Researcher: Which surface does this minibinder cover on its target, a DUF4168 domain-containing protein from Bradyrhizobium sp. LVM 105?

Target: MLSRGQLLGLGFLAAVAVYATWPGTDTLDYRSCEPKSGLSQLSAQIYGRFFWEQALTRARELANMKTTETFLAEAEQKARTNNQRLEGFYAKNPSIAPSNAERTAQRLREQADQIEAQDGLNRIFSMERQIKARALDCVQAITEKLRVM

Starting binder: MSEFSEEEEKKAKEILKELFKDEEFAEEVNKTFSKVKDPADKALALAKLLRRVRKQYKDKITPDEAVTAVLVFKKEAGL

The predicted pose of the binder on its target:
Amino acid sequence: MLSRGQLLGLGFLAAVAVYATWPGTDTLDYRSCEPKSGLSQLSAQIYGRFFWEQALTRARELANMKTTETFLAEAEQKARTNNQRLEGFYAKNPSIAPSNAERTAQRLREQADQIEAQDGLNRIFSMERQIKARALDCVQAITEKLRVM
Amino acid sequence: MSEFSEEEEKKAKEILKELFKDEEFAEEVNKTFSKVKDPADKALALAKLLRRVRKQYKDKITPDEAVTAVLVFKKEAGL
């Protein structure tokens, strides 16, 4: 006959085991499209099709992640729109328009900021593109795995 | 969503933890990402973070490890 303390201890250990093996967001190695750890391999064996359905959902989410490149593209579109609005405003109010020298100085500052950041941004963009491409490859691989299960 | 191995994520978090021991820098980063909503400012701040990581760890880590640290930060910050 188990004591009350032994029953509570077994219940806790069972809960920890279920939690540790539950298919979650960090279960797949996207370079190989296989479980990334021994716990993930065990989870795939225990949960079978359910594990791979969760992995597919997460791969799709990663394939569609909002990238730093998207942030910059949105910012550039917003800046173009604002510049068009300002040009229209200054055309109607020429006495307060910035001089040609002020416009040139602004362009040079913006260009200098872009040059300073460019190498770092290119490295970030490159890795984000790789992450999305690997996620897409895994979507295809997992979809086929699920089809033949 | 772990696009990185457990080892890559652990190293990235160690790099970030050491970097943010500089309280002035950590406060500057927190202000940038908690107050700024403009996507361009967020992208430039990530590039600045990368530059700081590479400068501080240049000969100790690879460029890919530096970018990984920045992307782990981006994920943890909810960007």

Modeller: Mostly a helical face, where the target's Phe71, Leu121, Ile124, Met127 and Ile131 lie among charged residues, plus loops bearing Asp26, Arg31 and Lys36. Every structure and binding outcome here is computed, not measured.

Researcher: Taking the best design so far as the parent, how does p.Asp38Val + p.Ala40Val + p.Asp64Gln compare?

Modeller: It is predicted to bind more weakly. Val38 only brushes the target's Lys78, and Val40 keeps alanine's contact with target Ala75. Gln64 largely loses aspartate's hold on target Met127, one possible cause.

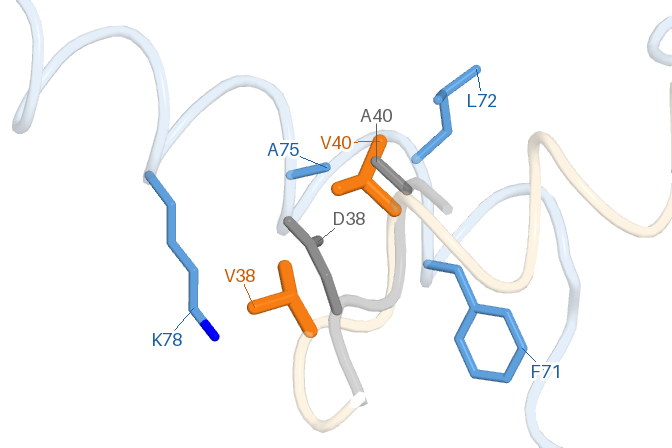
Replacements p.Ala40Val + p.Asp38Val near target Ala75 and Lys78, with old side chains gray, new ones orange and target residues blue. In every panel, a dashed line is a polar contact in that particular model; some don't hold up in repeat predictions, and the text doesn't count them.

Researcher: Should p.Glu8Ser + p.Ala47Met + p.Asp64Glu be avoided?

Modeller: Yes, predicted binding drops sharply, leaving no reliable pose. In the parent, Glu8 pairs with target Arg31, Ala47 meets target Leu121, and Asp64 meets target Met127. Lost charge or added bulk could be responsible.

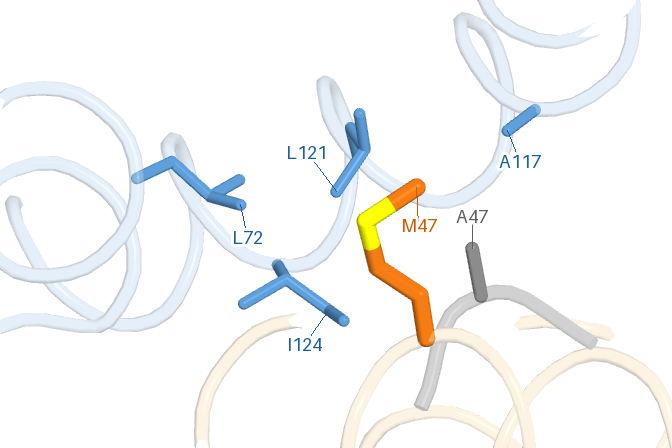
Replacement p.Ala47Met near target Ala117, Leu121 and Ile124.

Researcher: Does p.Glu8Asn alone make a weaker binder?

Modeller: Yes, far weaker in the prediction, with placement uncertain. Asparagine, like serine, is shorter and uncharged, suggesting that Glu8's salt bridge to target Arg31 matters.

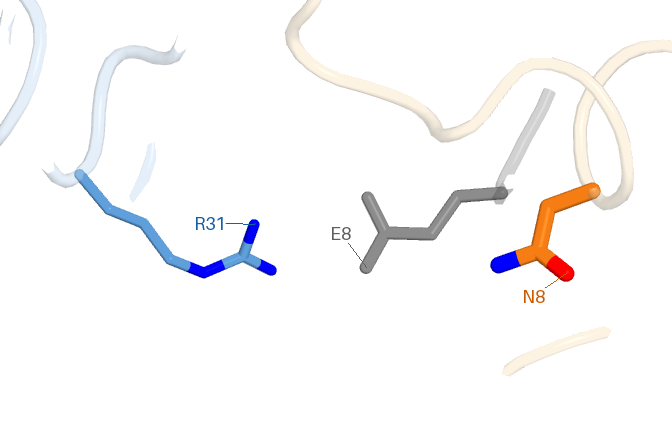
Replacement p.Glu8Asn with target Arg31.

Researcher: Describe how p.Glu3Lys binds relative to the parent.

Modeller: It is expected to bind much more weakly, without a trustworthy pose. Glu3 rests against target Leu62 and Ile131. Charge reversal may hurt, but those nonpolar contacts don't explain the loss.

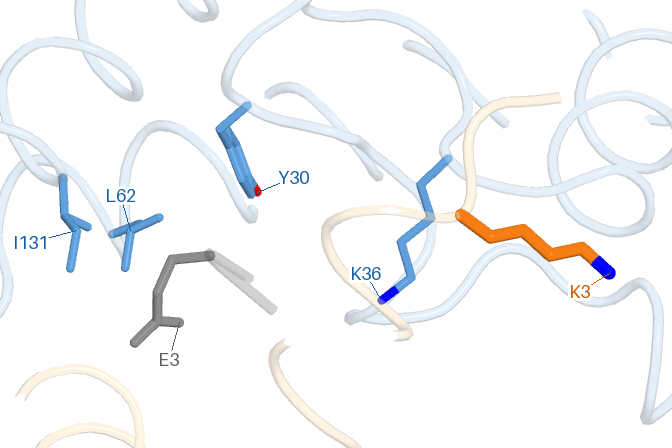
Replacement p.Glu3Lys, laid onto the parent's pose, near target Leu62 and Ile131.

Researcher: Should we avoid p.Leu44Tyr?

Modeller: No, it boosts predicted binding and becomes the parent. Leucine hardly reaches target Ala117, whereas tyrosine lies against the target's Leu72, Ala117 and Leu121. The larger ring probably fills vacant hydrophobic space.

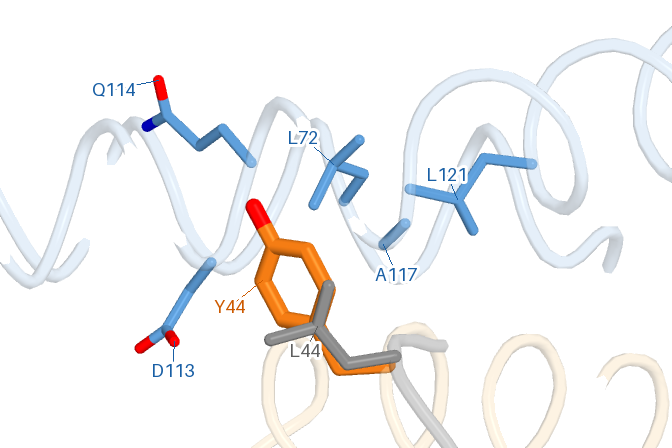
Replacement p.Leu44Tyr among target Leu72, Ala117 and Leu121.

Researcher: Does p.Leu46Asp + p.Ala47Glu + p.Arg54Ser weaken binding?

Modeller: Yes, greatly, according to the model, which finds no dependable pose. Acids replace residues touching target Thr68 and Leu121, and serine cannot make Arg54's salt bridge to target Asp119. Burying charge is usually costly, though these effects can't be separated.

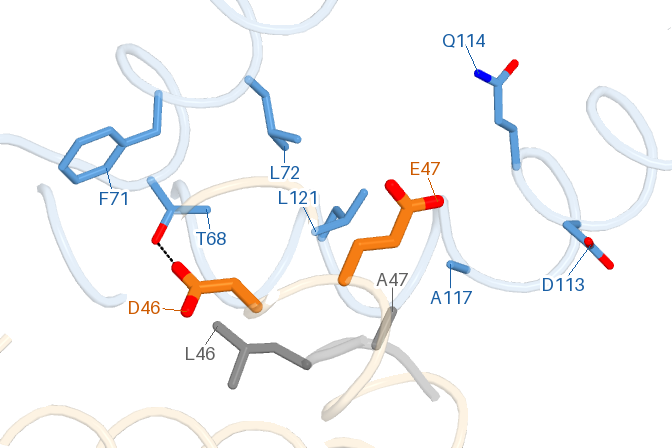
Replacements p.Ala47Glu + p.Leu46Asp near target Thr68 and Leu121.

Researcher: How does p.Leu71Tyr compare?

Modeller: Its computed binding is weaker. Tyrosine keeps leucine's contacts with target Met127 and Glu128 and adds Ile131. However, binder Phe4 loses Ile131, and binder Lys42 and Leu46 lose target Phe71 and Thr68, respectively. Despite new contacts from binder Lys48, the ring may disturb the overall fit.

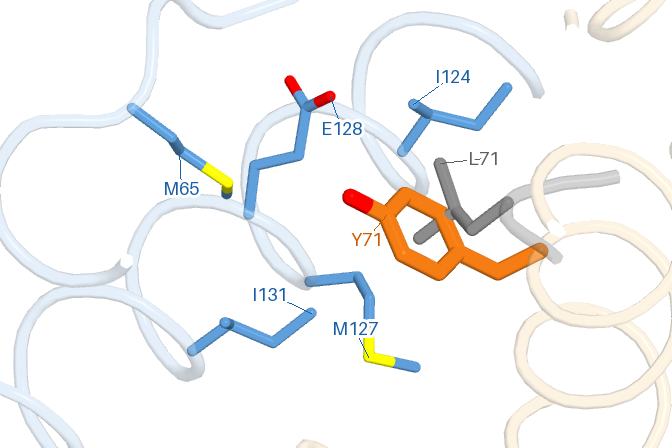
Replacement p.Leu71Tyr beside target Met127, Glu128 and Ile131.

Researcher: Is p.Ser2Thr + p.Glu3Gln + p.Arg51His one to avoid?

Modeller: Yes, modelled binding falls steeply and the pose is unresolved. The parent's Ser2 hydrogen-bonds to target Asp26, Glu3 touches target Leu62 and Ile131, and Arg51 pairs with target Glu116. Glu3 again loses its negative charge, but any of these replacements could contribute.

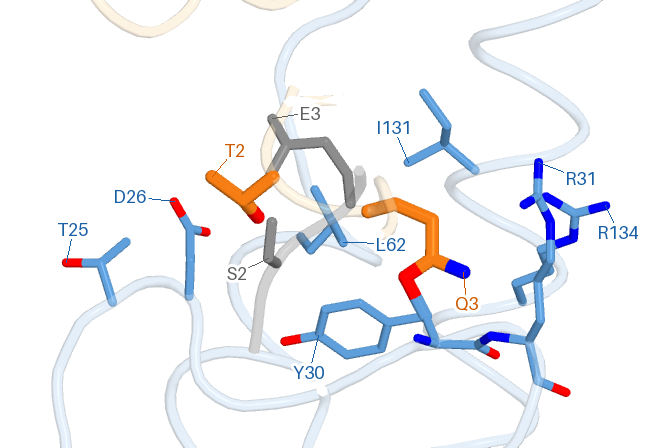
Replacements p.Ser2Thr + p.Glu3Gln near target Asp26, Leu62 and Ile131.

Researcher: Does p.Tyr44Glu make a weaker binder?

Modeller: Yes, a much weaker one by prediction, with no convincing placement. A carboxylate replaces the ring lying against target Leu72, Ala117 and Leu121, a nonpolar patch that presumably suits it poorly.

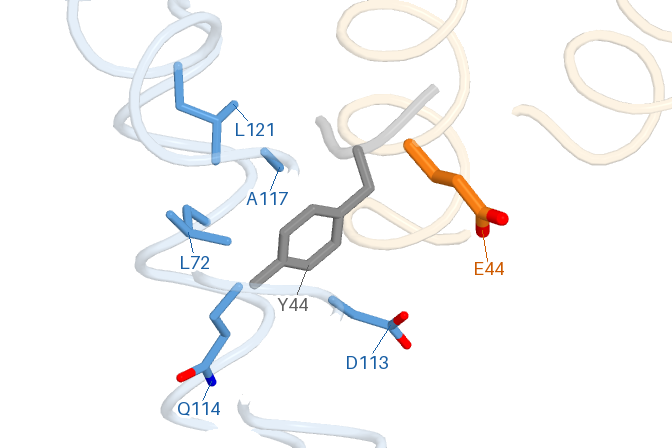
Replacement p.Tyr44Glu, laid onto the parent's pose, near target Leu72, Ala117 and Leu121.

Researcher: Describe how p.Ala43Val binds.

Modeller: It is predicted to bind more tightly and is carried forward. Alanine meets only target Phe71, while valine also reaches the target's Thr68, Leu72 and Leu121. Its branched side chain seems to fill this hollow, even though binder Lys42 and Leu46 lose contacts.

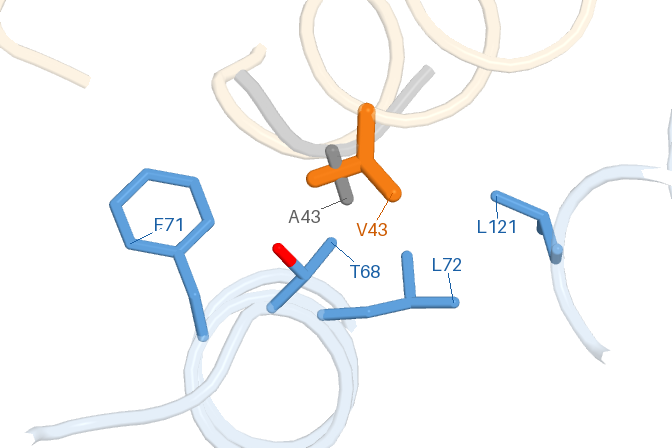
Replacement p.Ala43Val among target Thr68, Phe71, Leu72 and Leu121.

Researcher: Should p.Ser2Asp + p.Ala47Gly + p.Leu50Tyr be avoided?

Modeller: No, expected binding improves, making this the parent. Asp2 trades a backbone hydrogen bond with target Asp26 for a salt bridge to target Arg58, despite Asp26's nearby negative charge. Gly47 only grazes target Ala117 and Leu121, where alanine sat firmly. Tyr50 gives up target Ile124 but hydrogen-bonds to target Arg123. Elsewhere, binder Lys48 gains a salt bridge to target Asp113, while binder Arg51 and Arg54 lose theirs. No single replacement can take the credit.

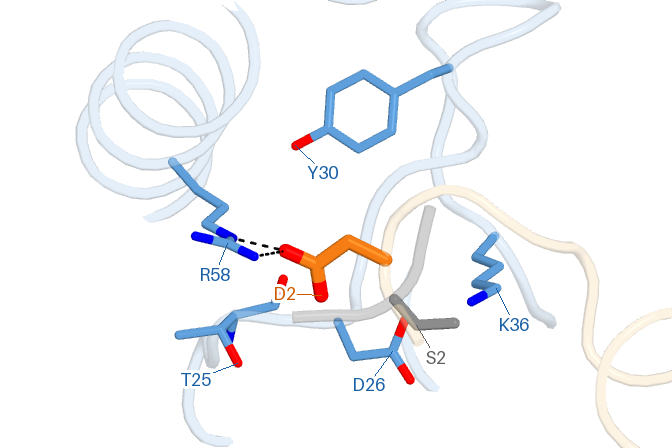
Replacement p.Ser2Asp near target Asp26 and Arg58.

Researcher: Does p.Tyr44Ala + p.Arg51Leu + p.Asp64Val weaken binding?

Modeller: Yes, severely in the model, and no pose is credible. Alanine cannot match Tyr44's hydrophobic reach or the hydrogen bond it now makes to target Glu76. That is a plausible cause, but Arg51, against target Glu116, and Asp64, against target Met127, change too.

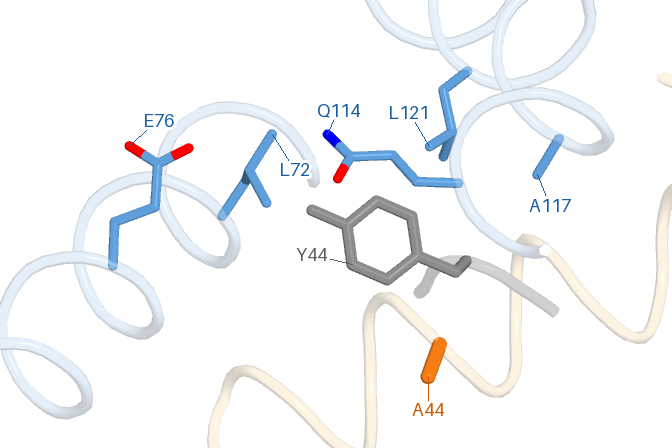
Replacement p.Tyr44Ala near target Leu72, Glu76 and Leu121.

Researcher: How does p.Ser5His compare?

Modeller: It is predicted to bind about as the parent does, so Ser5 stays. Serine skims target Arg31 and Lys36, while histidine hydrogen-bonds to target Asp29 and Arg31. Such bonds may merely replace bonds to water.

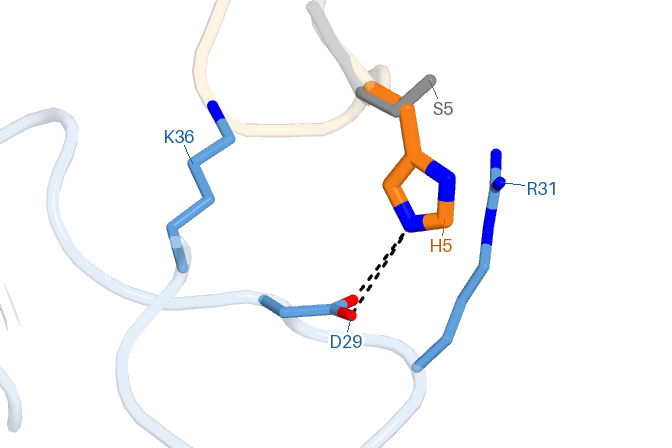
Replacement p.Ser5His beside target Asp29, Arg31 and Lys36.

Researcher: Should we avoid p.Phe4Lys + p.Val70Ala + p.Leu71Val?

Modeller: Yes, computed binding drops heavily. Lys4 loses phenylalanine's contacts with target Met127 and Ile131 and its backbone bond to target Lys36. Ala70 still touches target Ile124, and Val71 keeps target Met127 but swaps Glu128 for Ile124. Binder Asp2 and Glu8 also lose their salt bridges, suggesting that the binder's N-terminal end comes loose.

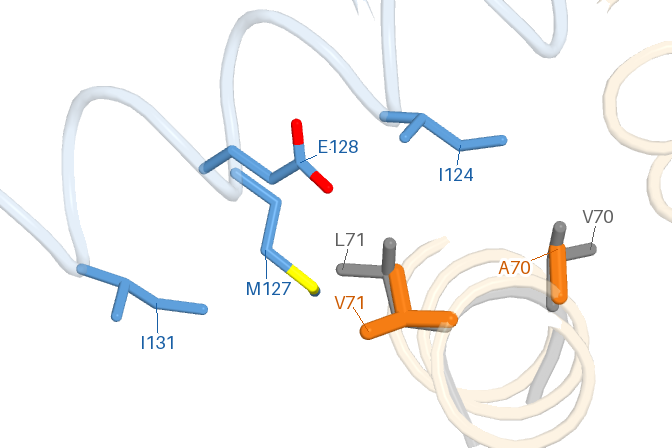
Replacements p.Leu71Val + p.Val70Ala near target Ile124, Met127 and Glu128.

Researcher: Does p.Asp2Ser + p.Val43Ala + p.Gly47Ala make a weaker binder?

Modeller: Yes, it is predicted to be weaker. Ser2 loses the salt bridge to target Arg58, and Ala43 retains only target Leu72, while Ala47 regains target Ala117 and Leu121. The decline fits valine's earlier benefit, though all three reversions may contribute.

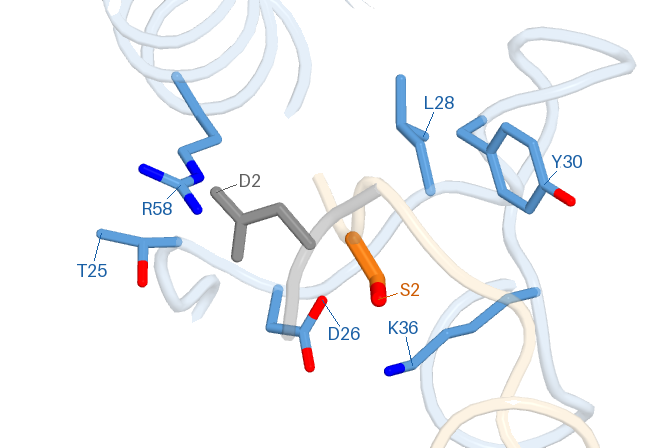
Replacement p.Asp2Ser near target Asp26 and Arg58.

Researcher: Describe how p.Ser5Asp + p.Leu46Val + p.Lys48Phe binds.

Modeller: It is expected to bind far more weakly. Asp5 stays peripheral, and Val46 sits closer than leucine to target Thr68 and Ile124. Phe48 loses lysine's salt bridge to target Asp113 and its contacts with target Glu116 and Ala117. Binder Tyr44 also loses target Leu72 and Glu76, and binder Asp2 loses target Arg58. Removing a positive charge from that acidic patch is one plausible cause.

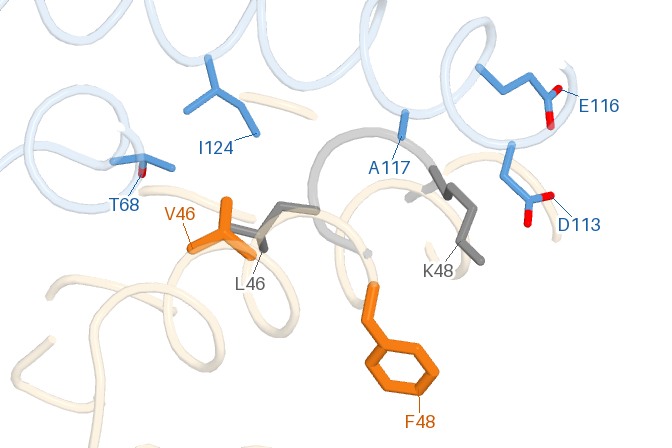
Replacements p.Leu46Val + p.Lys48Phe near target Thr68, Asp113 and Ile124.

Researcher: Which design is best overall?

Modeller: The one carrying p.Ser2Asp + p.Ala43Val + p.Leu44Tyr + p.Ala47Gly + p.Leu50Tyr. It is predicted to bind far better than the starting binder, with a confidently modelled interface.

Final binder: MDEFSEEEEKKAKEILKELFKDEEFAEEVNKTFSKVKDPADKVYALGKLYRRVRKQYKDKITPDEAVTAVLVFKKEAGL

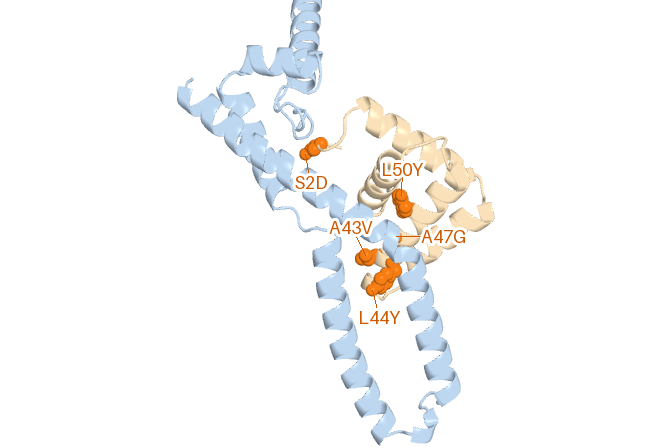
The final complex, with the target pale blue, the binder pale orange and side chains differing from the start as orange spheres.

Researcher: What does this target want from a binder?

Modeller: The predictions favor filling the patch around target Leu72 and Leu121 with a branched hydrophobe at binder position 43 and tyrosine at 44. They also favor keeping binder Glu8, opposite target Arg31, and Glu3. These preferences rest on single replacements.

Less certainly, they favor binder Phe4 against target Met127 and Ile131, Asp2 facing target Arg58, Lys48 facing target Asp113, and Gly47 with Tyr50 near target Gly120. They disfavor an acid at binder position 44, lysine at 3, losing the charge at 8, and enlarging Leu71 to tyrosine. Extra contacts alone do not guarantee tighter predicted binding.